Engineer: The target is magnesium-dependent phosphatase-1 from core chlorophytes: MTAVPRLVAFDLDGTLWYMLDGGAPFRRDRSGAVYDKRNERIDLMGASGEVLRELATDPKWAQTEVAYVSRTEYPEWAIPCLKTFLVTEEGKHGTARSMYDISSYQEIYPGSKLTHFRAIHKESGIPYEDMVFYDNERWNITECAKLGITCVYTPRGLTREAWDKGLAEFSMARAGK

The starting minibinder is: MMTPEELVEAVAQAKAERRAGASGESFEEAIAVIMEAAERLSPEERREARRLVRESDLPPGAISFLKLDPA

Predicted complex (target, then binder):
């Protein structure tokens, strides 16, 4: 039996999308492709789109909240970009939802990610041991694990393999309690 | 095994090829090779790569993406 986390947190740059480096504003074309101010394509990494859609739509995740945890110096780029990428399609009961729309928490500003997670913990009441965090920077993983969060190093972004590894590690950590 | 100069040039080339119509799959493969090479850089090579990014047309955000920040 695989335990289900109450919160899944993601780094942005280098974890969910490639380089968010050209700046706002962003646009989405008819195919769903997203372009920055420099008209450069912004792509989601690995399985990020599939994972986010699953988190938003599969009943398995009904009790799981999504958070973005980023140290970017450019929240004025990151937040509009989150609002531009669609995760779900327009359906008979509602409009399409963006990466932003499916999330409950957006902690996007410079500084130690311990600060970000303390804010999420305070606002949500979710214990750290019920959280999973994916990040492509080893320092963030090492520091945030000290809080009791299951932290997963994603040097190639959120691949399907990394996603599965994090859920397995979370389940093992929960079983040992 | 890429030098810092080769790594930064490879990023710029991958982005140029994407703009020229290379597929998303082709771009992902190029970036995966680049990220693997970046992981093997020594601290001195990381400092050189950071300098080269700042001197290039690549935006500074590439430093974080390539994991070139100091430890």
């Amino acid at each position: 039996m695989t335990a289900v986390p109450r919160l899944v947190a993601f780094d942005l740059d280098g974890t969910l999308w490639y380089m968010l480096d050209g700046g706002a504003p962003f646009r989405r074309d008819r195919s769903g492709a997203v372009y920055d101010k420099r008209n450069e394509r912004i792509d989601l990494m690995g399985a990020s789109g599939e994972v986010l859609r699953e988190l938003a739509t599969d009943p398995k995740w009904a009790q799981t909240e999504v958070a973005y945890v980023s140290r970017t110096e450019y929240p004025e780029w990151a937040i509009p970009c989150l609002k531009t990428f669609l995760v779900t399609e327009e359906g008979k009961h509602g409009t399409a939802r963006s990466m932003y729309d499916i999330s409950s928490y957006q902690e996007i500003y410079p500084g130690s990610k311990l600060t970000h997670f303390r804010a999420i913990h305070k606002e949500s009441g979710i214990p750290y041991e019920d959280m999973v965090f994916y990040d492509n920077e080893r320092w963030n993983i090492t520091e945030c694990a000290k809080l009791g969060i299951t932290c997963v190093y994603t040097p190639r972004g959120l691949t399907r393999e990394a996603w599965d590894k994090g859920l397995a590690e979370f389940s093992m950590a929960r079983a040992g309690k | 095994m890429m030098t810092p100069e080769e790594l930064v040039e490879a990023v710029a080339q991958a982005k140029a090829e994407r703009r020229a119509g290379a597929s998303g799959e082709s771009f992902e493969e190029a970036i995966a090779v680049i990220m693997e090479a970046a992981e093997r850089l020594s601290p001195e090579e990381r400092r050189e790569a950071r300098r080269l990014v700042r001197e290039s047309d690549l935006p500074p955000g590439a430093i974080s993406f390539l994991k070139l920040d100091p430890a």

Analyst: Every structure and binding effect here is computed, not measured.

Engineer: What does glutamate 28 to aspartate, in the binder's helix 2, do?

Analyst: Glu28's contacts are unknown because the starting pose is uncertain. Predicted affinity rises, making this the baseline. Asp28 rests against target Tyr18, where a shorter side chain may fit more easily in this design.

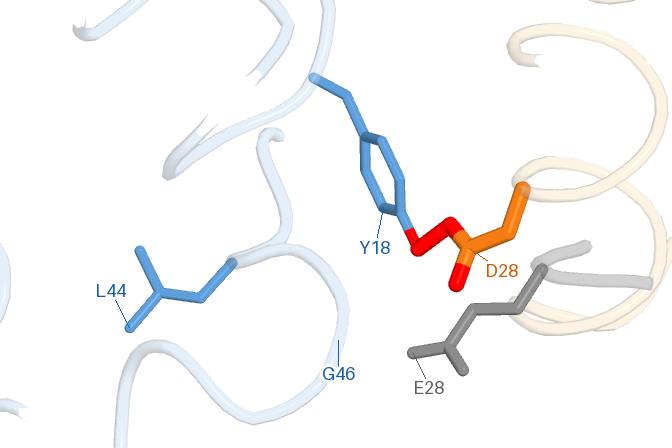
Glutamate 28 (gray) to aspartate (orange), with target Tyr18, Leu44 and Gly46 (blue). In every panel, a dashed line is a polar contact in that particular model; the discussion ignores those that don't recur across predictions.

Engineer: What about proline 59 to arginine, glycine 61 to asparagine and lysine 67 to arginine?

Analyst: Loop residue Pro59 contacts target Asp21 and Arg38, Gly61 in helix 4 grazes target Asp21, Tyr74 and Trp77, and loop residue Lys67 meets target Glu137. The set is predicted to weaken binding greatly. No reliable pose emerges, and no mutation can be singled out.

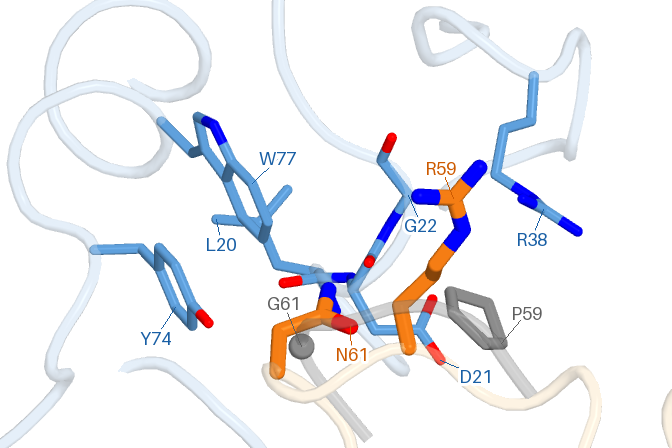
Proline 59 to arginine and glycine 61 to asparagine, overlaid on the earlier pose with target Asp21, Arg38 and Tyr74.

Engineer: And serine 64 to glycine, in helix 4?

Analyst: Ser64 lightly touches target Glu73 and Tyr74. Predicted affinity falls sharply, and the pose becomes uncertain. Glycine may loosen the helix in this sequence.

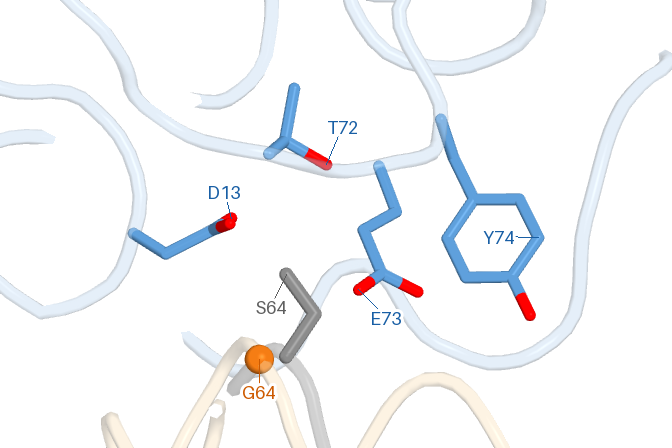
Serine 64 to glycine, overlaid on the earlier pose with target Glu73 and Tyr74.

Engineer: How do glutamate 39 to phenylalanine, glutamate 55 to alanine and lysine 67 to tyrosine fare?

Analyst: Glu39 in helix 2 forms a salt bridge with target Arg138, Glu55 in helix 3 has no lasting contact, and Lys67 meets target Glu137. This round is expected to hurt badly. The pose is unresolved, perhaps because aromatic rings replace charges that complement the target.

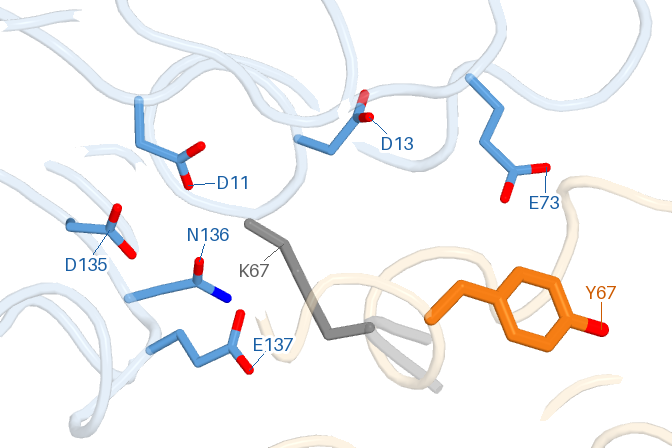
Lysine 67 to tyrosine, overlaid on the earlier pose with target Asp11, Asp13 and Glu137.

Engineer: What about lysine 15 to isoleucine, in helix 1?

Analyst: Lys15 lies against target Met19 and pairs with target Asp21. The mutation is predicted to be deleterious, with no dependable pose. Isoleucine cannot form that salt bridge, which may explain it.

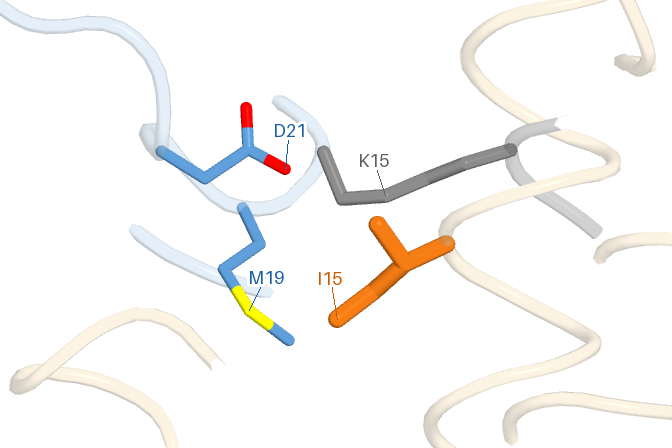
Lysine 15 to isoleucine, with target Met19 and Asp21.

Engineer: And arginine 46 to glutamine, in helix 3?

Analyst: Arg46 has no consistent target partner. Predicted affinity falls steeply, and the binder's placement is unclear. The contacts don't explain this.

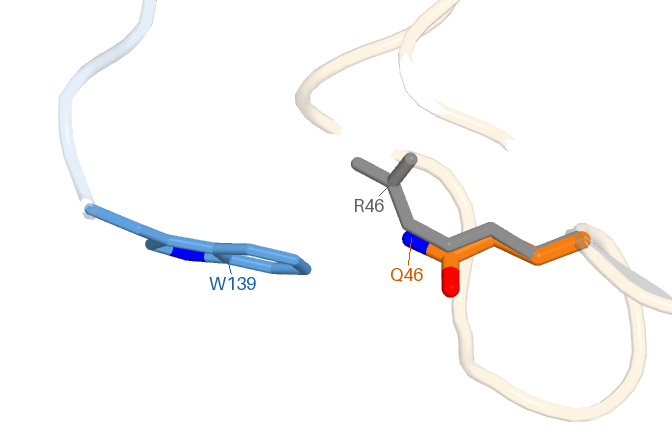
Arginine 46 to glutamine, overlaid on the earlier pose with target Trp139.

Engineer: What does glutamate 39 to serine do?

Analyst: Glu39 pairs with target Arg138. Serine is predicted to weaken binding greatly, leaving no trustworthy pose. Like phenylalanine, it is uncharged, suggesting that the negative charge matters.

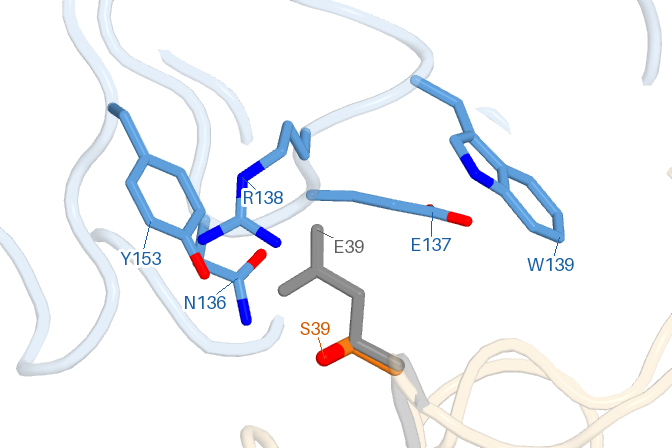
Glutamate 39 to serine, overlaid on the earlier pose with target Arg138 and Tyr153.

Engineer: How about phenylalanine 27 to valine, glutamate 36 to methionine and proline 59 to glutamine?

Analyst: In helix 2, Phe27 brushes target Tyr18 and Glu36 bridges to target Arg156, while Pro59 contacts target Asp21 and Arg38. The combination is expected to hurt. Its pose is uncertain, and losing either the salt bridge or proline's rigidity could contribute.

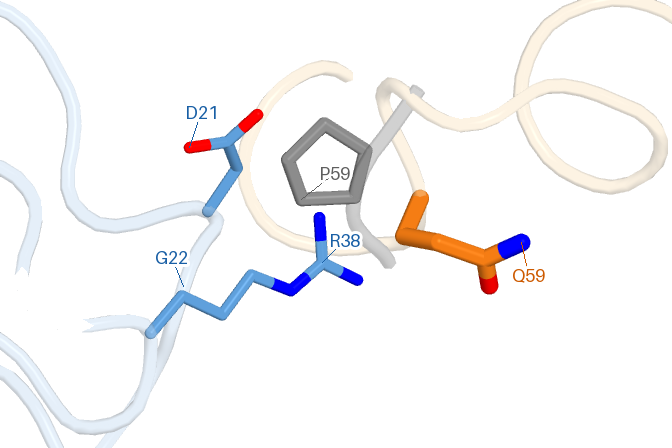
Proline 59 to glutamine, with target Asp21, Gly22 and Arg38.

Engineer: And isoleucine 31 to valine, in helix 2?

Analyst: Ile31 just reaches target Met19. Predicted affinity rises sharply, and Val31 joins Asp28 in the baseline. Val31 sits against target Tyr18, to which binder Arg18 now hydrogen-bonds. Binder Met35 gains contact with target Gly14, and binder Glu39 with target Glu137. Trimming one carbon probably lets the helix settle closer.

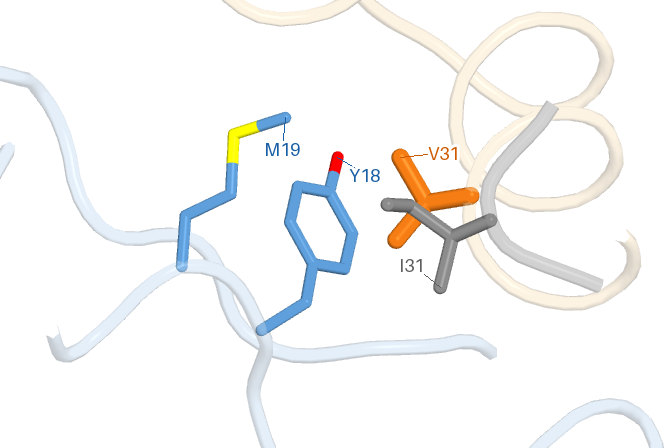
Isoleucine 31 to valine, with target Tyr18 and Met19.

Engineer: What about aspartate 28 to glutamate, arginine 40 to glutamate and serine 64 to glycine?

Analyst: Asp28 now hydrogen-bonds to the target's Tyr18 and Gly46 backbone, and Ser64 to its Thr72 and Glu73 backbone. Arg40 in helix 2 has no stable contact. The round is predicted to be strongly deleterious. With no reliable pose, the lost hydrogen bonds are only one possible cause.

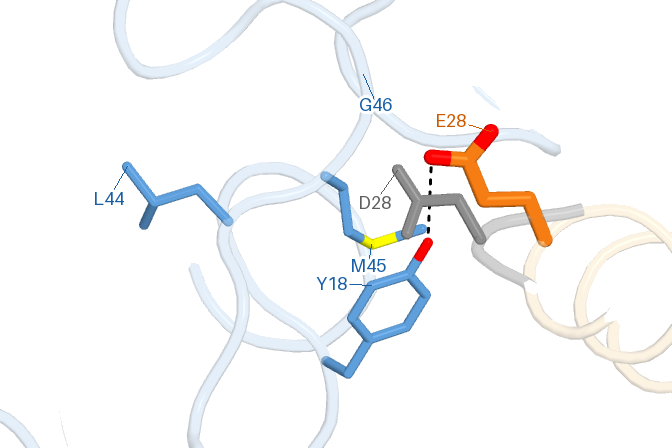
Aspartate 28 to glutamate, with target Tyr18 and Gly46.

Engineer: And alanine 32 to serine, serine 64 to alanine and lysine 67 to arginine?

Analyst: Ala32 in helix 2 touches target Arg156, and Ser64 makes those same hydrogen bonds. Lys67 bridges to target Asp11 and hydrogen-bonds to the target's Asn136 and Asp13 backbone. Predicted affinity falls greatly. Ser32 gains hydrogen bonds to the target's Arg156 and Pro155 backbone, but Ala64 only touches target Tyr74, and Arg67 pairs with target Glu137 instead. Binder Arg18 also loses its bond to target Tyr18. The losses apparently outweigh the gains.

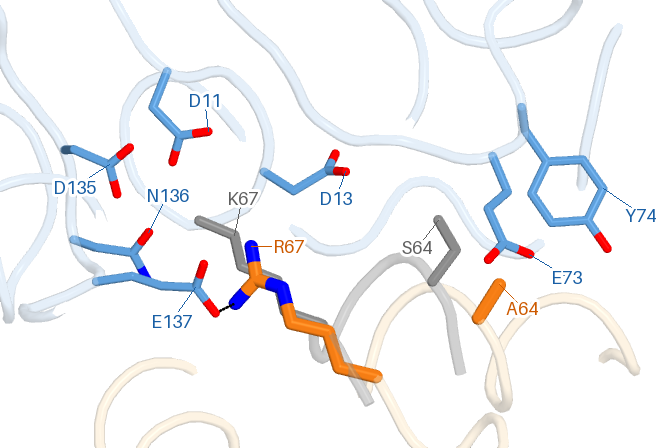
Lysine 67 to arginine and serine 64 to alanine, with target Asp11, Tyr74 and Glu137.

Engineer: What does arginine 40 to glutamate do alone?

Analyst: Arg40 has no steady partner on the target. Reversing its charge is expected to hurt severely. Glu40 has no partner either, but binder Arg18, Phe27 and Glu36 lose interactions with target Tyr18, Met19 and Arg156, respectively. The effect seems indirect and could account for the earlier round containing it.

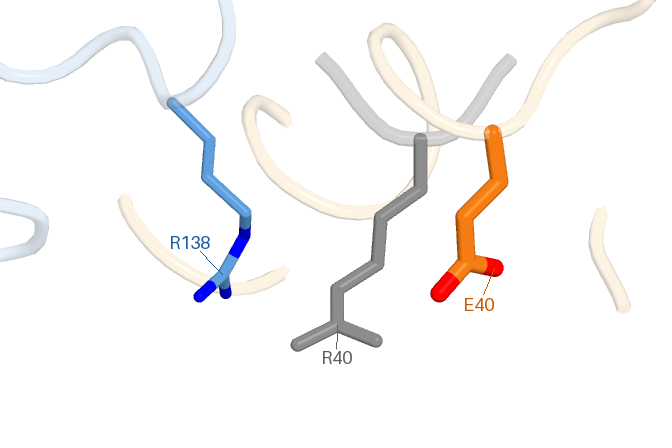
Arginine 40 to glutamate, with target Arg138.

Engineer: How about aspartate 28 to glutamate, valine 33 to proline and serine 64 to glycine?

Analyst: Asp28 bonds to target Tyr18 and Gly46, Ser64 bonds to target Thr72 and Glu73, and Val33 in helix 2 skims target Arg156. The set is predicted to strengthen binding and becomes the baseline.

The pose shifts. Glu28 only grazes target Tyr18, Pro33 has no lasting contact, and Gly64's backbone hydrogen-bonds to target Asn136. Binder Met35, Glu39 and Arg54 gain interactions with target Met45, Tyr153 and Glu73, respectively, while others disappear, including binder Glu29's salt bridge to target Arg156. Proline may bend helix 2 into an arrangement that accommodates Gly64, but its effect isn't isolated.

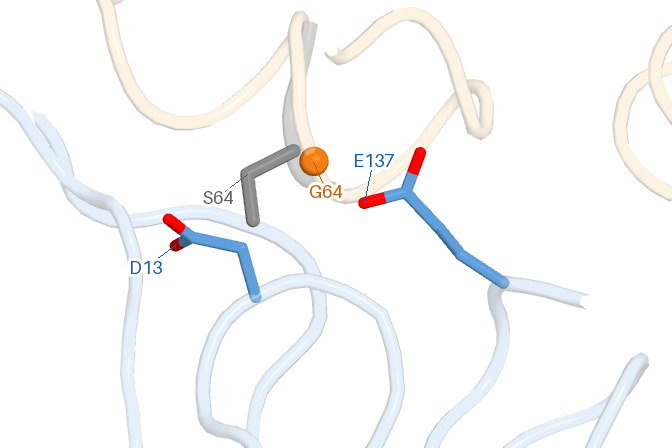
Serine 64 to glycine, with the old binder overlaid on the new pose beside target Asp13 and Glu137.

Engineer: And phenylalanine 65 to methionine, in helix 4?

Analyst: Phe65 nestles against target Gly14, Tyr18 and Met19, and its backbone bonds to target Asn136. Predicted affinity falls. Met65 keeps those contacts, but binder Leu68 and Asp69 lose backbone hydrogen bonds to target Glu137. The rigid ring may help position that loop.

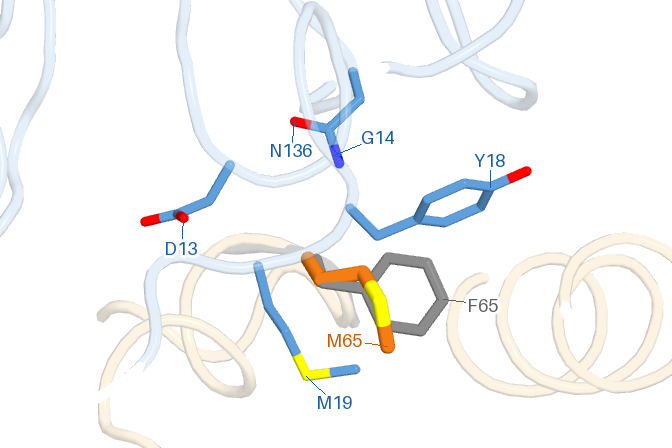
Phenylalanine 65 to methionine, with target Gly14, Tyr18, Met19 and Asn136.

Engineer: What about phenylalanine 27 to valine, proline 60 to valine and aspartate 69 to glutamine?

Analyst: Phe27 leans on target Tyr18, and Pro60 in helix 4 on target Tyr74 and Trp77. Loop residue Asp69 contacts target Arg71 and the like-charged Glu137. The mutations are predicted to be strongly deleterious, and the pose is unresolved. Poorer packing against the target's rings may outweigh any relief of repulsion.

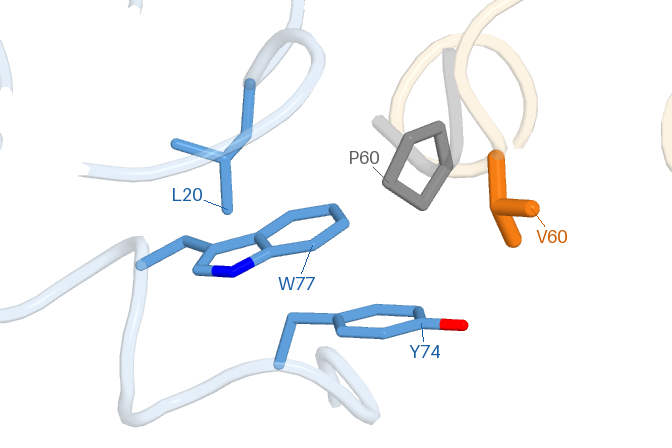
Proline 60 to valine, overlaid on the earlier pose with target Leu20, Tyr74 and Trp77.

Engineer: Which design is best overall?

Analyst: The one with isoleucine 31 to valine, valine 33 to proline and serine 64 to glycine, with position 28 back at glutamate. Its predicted binding is far stronger than the start's, and its modelled interface is confident: MMTPEELVEAVAQAKAERRAGASGESFEEAVAPIMEAAERLSPEERREARRLVRESDLPPGAIGFLKLDPA

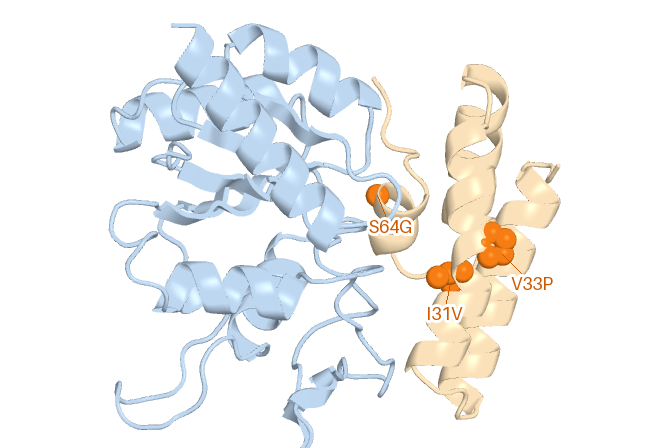
The final complex, with the target pale blue, the binder pale orange and side chains differing from the start as orange spheres.

Engineer: What does this target want from a binder?

Analyst: The predictions favor hydrophobic packing around target Tyr18 and Met19, with a compact valine at binder position 31 and a ring at 65. Binder Phe27 and Pro60 also rest on target rings, though neither is tested alone. Complementary charges surround this patch: binder Lys15 pairs with target Asp21 and Glu40, and binder Glu39, Glu36 and Arg54 with target Arg138, Arg156 and Glu73, respectively. The binder's C-terminal backbone hydrogen-bonds to target Asn136 and Glu137.

The predictions disfavor removing the charges at binder positions 15 and 39, or replacing binder Arg40 and Arg46 just because they lack target contacts. Binder Gly64 is favored only alongside Pro33 and Glu28, so those are best carried together.